Student: The target is NifZ from Azotobacter chroococcum: MLPQFEYGDEVRLIRNVRNDGTYPGMDTGALLIRRGAVGCVYDVGTYLQDQLIYRVHFLNEGRTVGCREEELILASAPWIPNLFEFRDNVIATRSLAVRGQVLVTRGQLGSIMKVLRDESELGIQYHVHFGDGLVLQVPEQSLVMAETEAAMEVLDEL

The starting minibinder is: VDEVRALRSREELEDFYRDVARNFFPYPFLRPGDPGFREYMREWNRELREFLRGLGFEVPESFRFR

This is the structural model for those sequences.
């Protein structure tokens, strides 16, 4: 696989990077770099079975972390911030049906499993897990973050 | 009511497992051969299996992210 980015490129991180316990001096789970931050590529290499990992230095954060290619875009590329990230808890703002059968009701809780940044006319979408192995592909506008004023408005209208 | 799609095929579910696994592997400073890498990978694989089972998926003990 040929790398999209090279030494010296300015890139934007599109997914939060948290410490999994191996970054020294910080607790497990601590936010290392917030999505939307811009950094500079210092190195690229293969990891495991052809997975490209870029070493990116984020000046404002004072950290160099590894980023997968799918986590980066050029800093000059258009960026629309996604509202949700991996493992965020959300609720459906309306019932969701698959081929006409309602599988998720308005107000039902789910968890974000993947952010989909396709060039589709629907905009940002997500794989959302709603329990018992049910995963739906849901547009951003059909979700709100759980435990927020917007979620309380959905639940109050039930 | 919004019409959406579900992930249902074996291929889609395998891709889903791989995507979840990739979200669990955010740290780039340990490389194959570094001290602690093998133990990190063993513990990470165990945690991933437990996470997927908690979501309601059946995950064999032989499953490993490579």
């Amino acid at each position: 696989m040929l790398p999209q980015f090279e030494y010296g490129d300015e890139v934007r991180l599109i997914r939060n990077v948290r410490n999994d316990g191996t970054y020294p001096g910080m607790d497990t789970g601590a936010l290392l770099i917030r999505r939307g931050a811009v950094g500079c590529v210092y190195d690229v290499g293969t990891y495991l079975q052809d997975q490209l990992i870029y070493r990116v230095h984020f000046l404002n954060e004072g950290r160099t972390v590894g980023c997968r290619e799918e986590e980066l875009i050029l800093a000059s590329a258009p960026w629309i911030p996604n509202l949700f990230e991996f493992r965020d808890n959300v609720i459906a703002t309306r019932s969701l049906a698959v081929r006409g059968q309602v599988l998720v009701t308005r107000g039902q809780l789910g968890s974000i499993m993947k952010v989909l940044r396709d060039e589709s006319e629907l905009g940002i979408q997500y794989h959302v897990h709603f329990g018992d192995g049910l995963v739906l592909q849901v547009p951003e506008q059909s979700l709100v973050m759980a435990e927020t004023e917007a979620a309380m408005e959905v639940l109050d209208e039930l | 009511v919004d019409e959406v799609r579900a992930l249902r095929s074996r291929e889609e579910l395998e891709d889903f497992y791989r995507d979840v696994a990739r979200n669990f592997f955010p740290y780039p400073f340990l490389r194959p051969g570094d001290p602690g890498f093998r133990e990190y990978m063993r513990e990470w694989n165990r945690e991933l299996r437990e996470f997927l089972r908690g979501l309601g998926f059946e995950v064999p003990e032989s499953f490993r992210f490579r």

How does it sit?

Tutor: Every structure and binding outcome here is computed, not measured. The binder's first seven residues form backbone hydrogen bonds with target Ser95, Ala97, Val135 and Gln137. Its first helix covers target Phe86 and Met113, the following loop reaches target Thr22 and Tyr47, and its second helix extends to target His129.

Student: What does R22H/F65V do?

Tutor: Predicted affinity is essentially unchanged, so the start remains the baseline. In the first helix, His22 replaces a salt bridge to target Glu70 with a hydrogen bond and eases the like-charge approach to target Arg68, perhaps an even trade. Position 65 shifts from target Leu48 to Gln49.

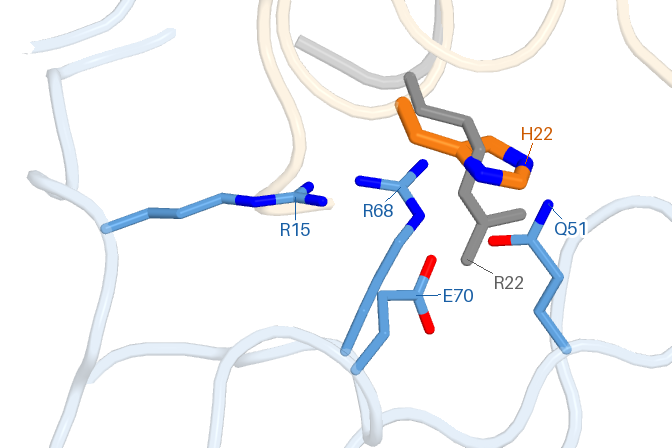
R22H beside target Gln51, Arg68 and Glu70, with the old side chain gray, the new orange and the target blue. In every panel, a dashed line is a polar contact in that particular model; the text follows the consensus of the predictions, so the two can differ.

Student: And D2L/A6Q?

Tutor: Predicted affinity rises sharply, making this the baseline. Leu2 gives up a salt bridge to target Arg94 but adds packing against Leu96 and Pro139. Gln6 rests on target Val98, Leu134 and Leu136, a patch alanine hardly reaches. Either substitution could help by covering nonpolar surface.

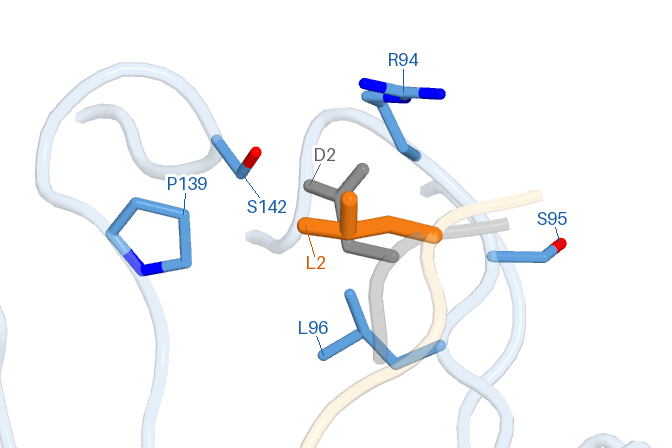
D2L beside target Arg94, Leu96 and Pro139.

Student: What about V1Q/F29S/W44R?

Tutor: It slightly outperforms the baseline in silico and replaces it. Ser29 hydrogen-bonds to target Asp20, which phenylalanine only grazes. Gln1 loses contact with target Val102, and Arg44 sits near the similarly charged target Arg68. Their contributions cannot be separated.

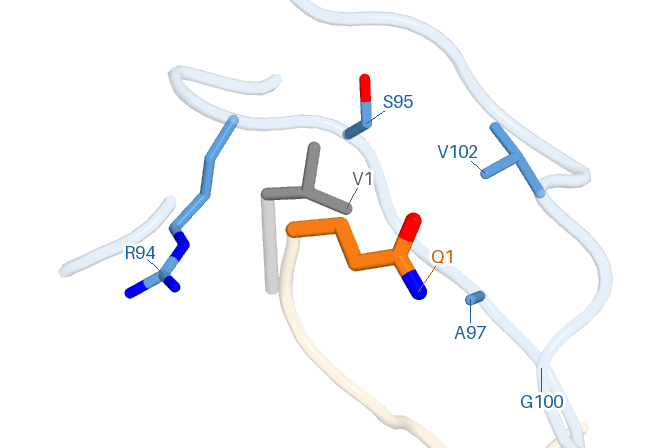
V1Q beside target Arg94, Ser95 and Val102.

Student: How does P28I/Y40W/R66T fare?

Tutor: The predicted effect is neutral, and the baseline stays. Ile28 keeps target Tyr47 but loses Ile53 and Gly66. Trp40 trades a hydrogen bond to target Asp20 for packing, and Thr66 only brushes the surface.

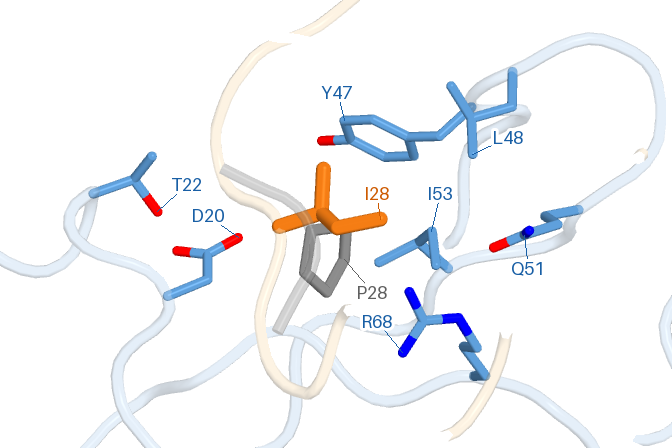
P28I beside target Tyr47 and Ile53.

Student: And L2D/F24R?

Tutor: Predicted affinity rises slightly, and both substitutions carry forward. The restored Asp2 hydrogen-bonds to target Ser142. Arg24 lies against target Phe86 as phenylalanine does, despite the nearby target Arg87, so the contacts offer no clear explanation. Since Leu2 appears dispensable, Gln6 may account for the earlier gain.

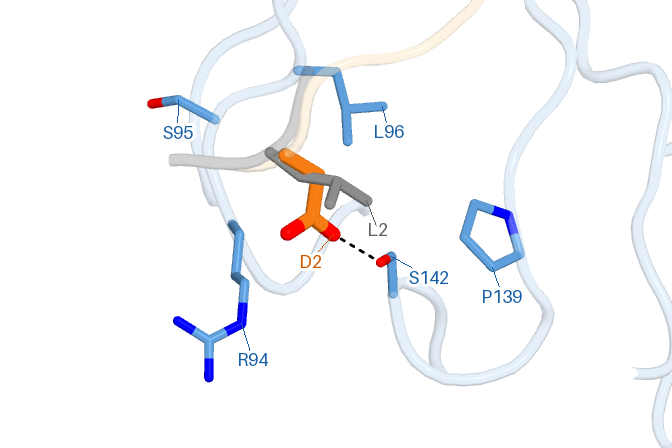
L2D beside target Arg94 and Ser142.

Student: What happens with V4W/P28W?

Tutor: This mutant underperforms heavily in silico and is dropped. It has no reliably predicted placement. In the baseline, Val4 fits against target Leu96 and Leu136 while its backbone bonds to Ala97, and Pro28 touches target Thr22. Tryptophan may be too bulky at either site.

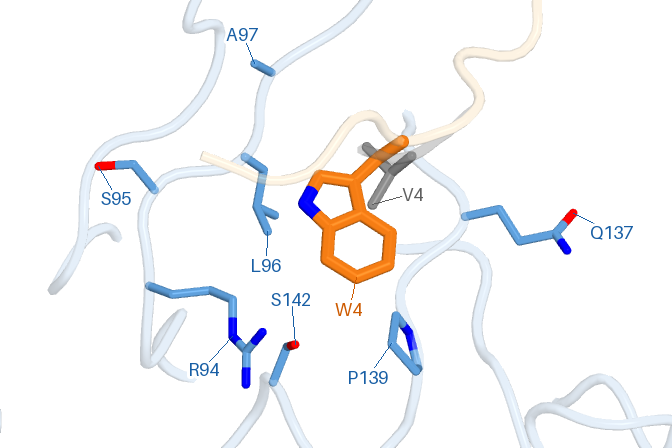
V4W with target Leu96, Ala97 and Pro139.

Student: And Q6R/R24M?

Tutor: The predicted effect is slightly negative, so neither is kept. Arg6 retains glutamine's packing partners, and Met24 still meets target Phe86. Binder residues 28 to 30 lose contacts with target Thr22, which may explain the dip.

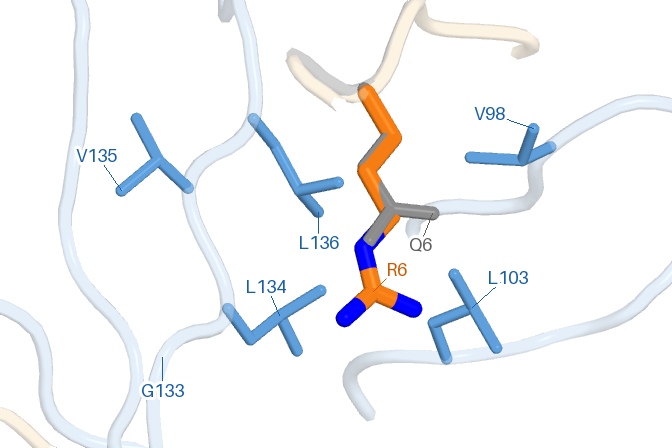
Q6R beside target Val98, Leu134 and Leu136.

Student: What about Q1V/N23R?

Tutor: Predicted affinity falls, and the baseline holds. Position 1 moves from target Ala97 to Ser95. Arg23 gains salt bridges to target Glu71 and Glu85 but approaches Arg15, while binder Arg24 leaves target Phe86. Repulsion and lost packing may outweigh the new charge pairs.

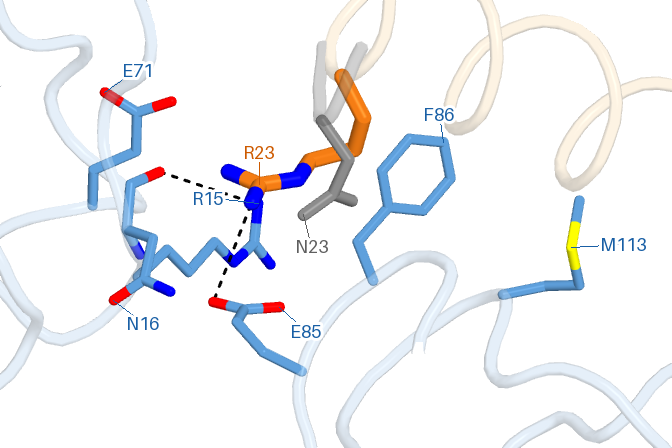
N23R beside target Arg15, Glu71 and Glu85.

Student: How does L7H/S29L/F37V do?

Tutor: The predicted effect is strongly negative, with no dependable binding arrangement, so it is discarded. Baseline Leu7 lies against target His127 and Val135, Ser29 against target Thr22 and Tyr23, and Phe37 against target Tyr47. Polar histidine or smaller valine could weaken that packing, but no single cause is isolated.

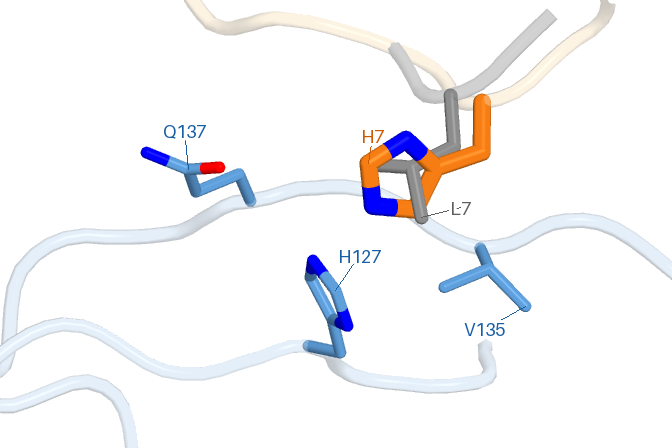
L7H with target His127, Val135 and Gln137.

Student: And R22Q/R24I/R66Q?

Tutor: It underperforms in silico and is set aside. Gln22 has a hydrogen bond to target Glu70 in place of the salt bridge, Ile24 keeps target Phe86, and Gln66 meets target Gln49. The His22 mutant loses the same bridge without a net penalty, so that loss alone is a doubtful explanation.

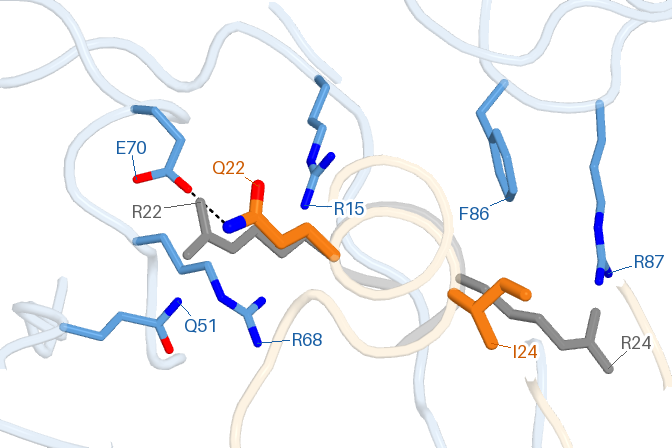
R22Q and R24I beside target Arg68, Glu70 and Phe86.

Student: What does D19T/R24W do?

Tutor: Predicted affinity falls steeply, leaving the baseline in place. Thr19 still touches target Lys114 but cannot form aspartate's salt bridge, although binder Asp15 picks one up. Trp24 spreads across target Phe86 and Arg87. The relocated charge pair, the added bulk or both could be responsible.

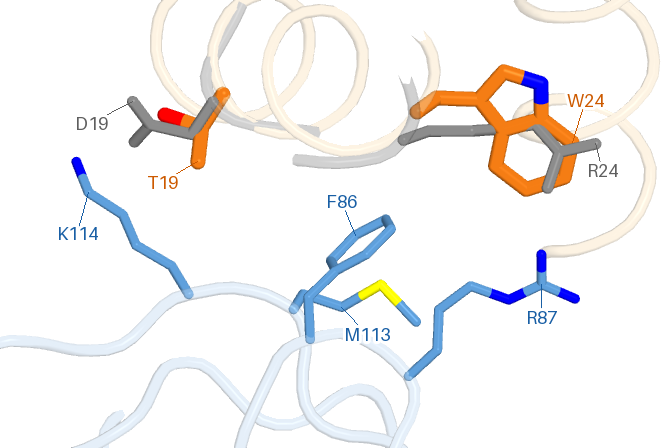
D19T and R24W beside target Phe86, Arg87 and Lys114.

Student: And Q6R/R24L?

Tutor: The predicted effect is negative, and neither carries forward. Both side chains keep their packing partners, so local contacts explain little. Farther along, binder Pro26 loses target Val17, and binder Tyr27 loses target Tyr47 while gaining Val17, suggesting a shifted loop.

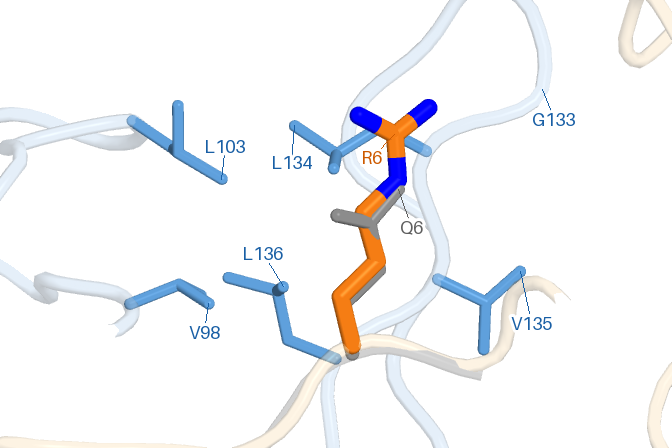
Q6R beside target Val98, Leu134 and Leu136.

Student: What about Q6R/N23Q/S29R?

Tutor: It roughly matches the baseline in silico and is not adopted. Arg6 loses target Val98, Gln23 adds a hydrogen bond to the backbone of target Met113, and Arg29 preserves serine's contacts. Arg6 seems tolerable here, which tentatively points to position 24 in the other Q6R mutants.

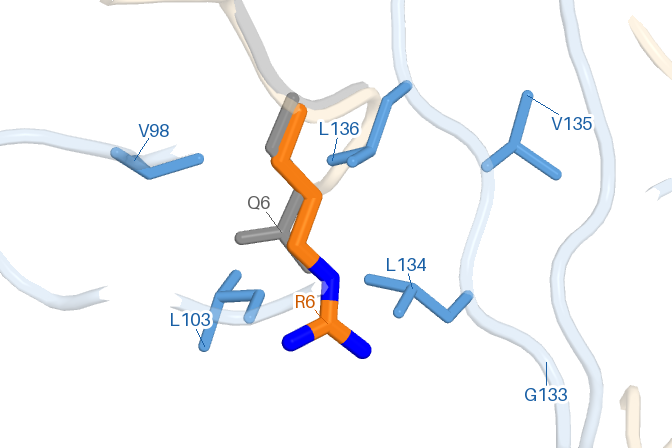
Q6R with target Val98, Leu134 and Leu136.

Student: And V4F/F16V/R31W?

Tutor: Predicted affinity falls a long way, and the mutant is dropped. Phe4 loses the backbone bond to target Ala97, and binder Asp2 loses its own to target Ser95. Val16 no longer reaches target Val135, while Trp31 gains packing around target Ile53 and Arg55. As with Trp4, bulk may displace the binder's N-terminal segment, though the accompanying substitutions could contribute.

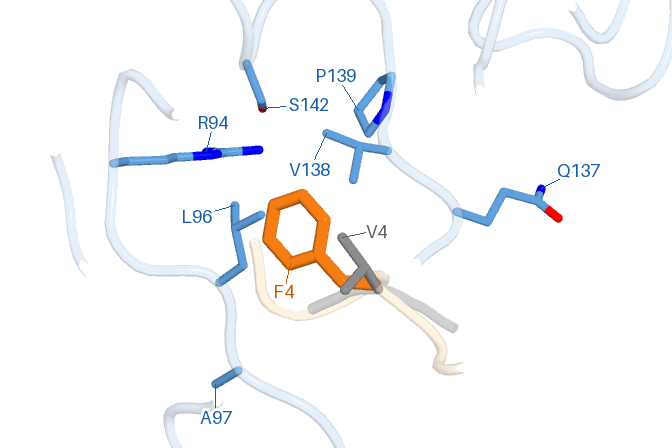
V4F beside target Leu96, Ala97 and Pro139.

Student: Which design ranks highest overall?

Tutor: The one carrying V1Q/A6Q/F24R/F29S/W44R, which far outperforms the start in silico and has a confidently predicted interface: QDEVRQLRSREELEDFYRDVARNRFPYPSLRPGDPGFREYMRERNRELREFLRGLGFEVPESFRFR

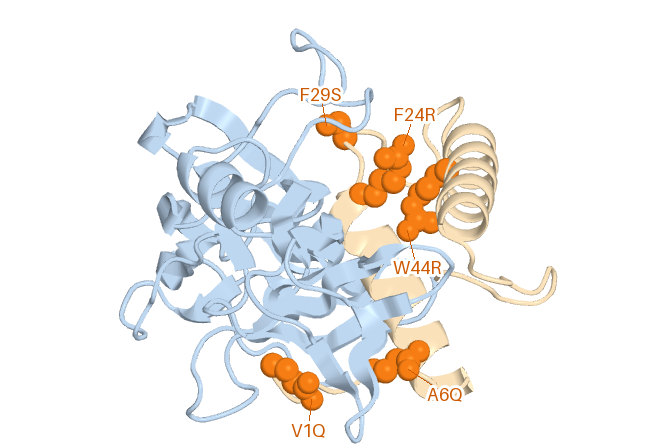
The final complex, with the target pale blue, the binder pale orange and side chains that differ from the start as orange spheres.

Student: What does this target want from a binder?

Tutor: The predictions favor an N-terminal segment bonded to the target's backbone, with compact Val4, nonpolar Leu7 and a side chain at position 6 long enough to cover target Leu134 and Leu136. In the first helix, they favor aromatic Phe16 on target Met113 and Val135, acidic Asp19 beside target Lys114, and Arg24 over hydrophobic alternatives. Beyond it, the best design places Ser29 on target Thr22 and aromatic Phe37 on target Tyr47.

They disfavor mutants with aromatics at binder position 4, histidine at 7, arginine at 23, valine at 16 or 37, or threonine at 19. Every mutant combines substitutions, so each preference remains an inference.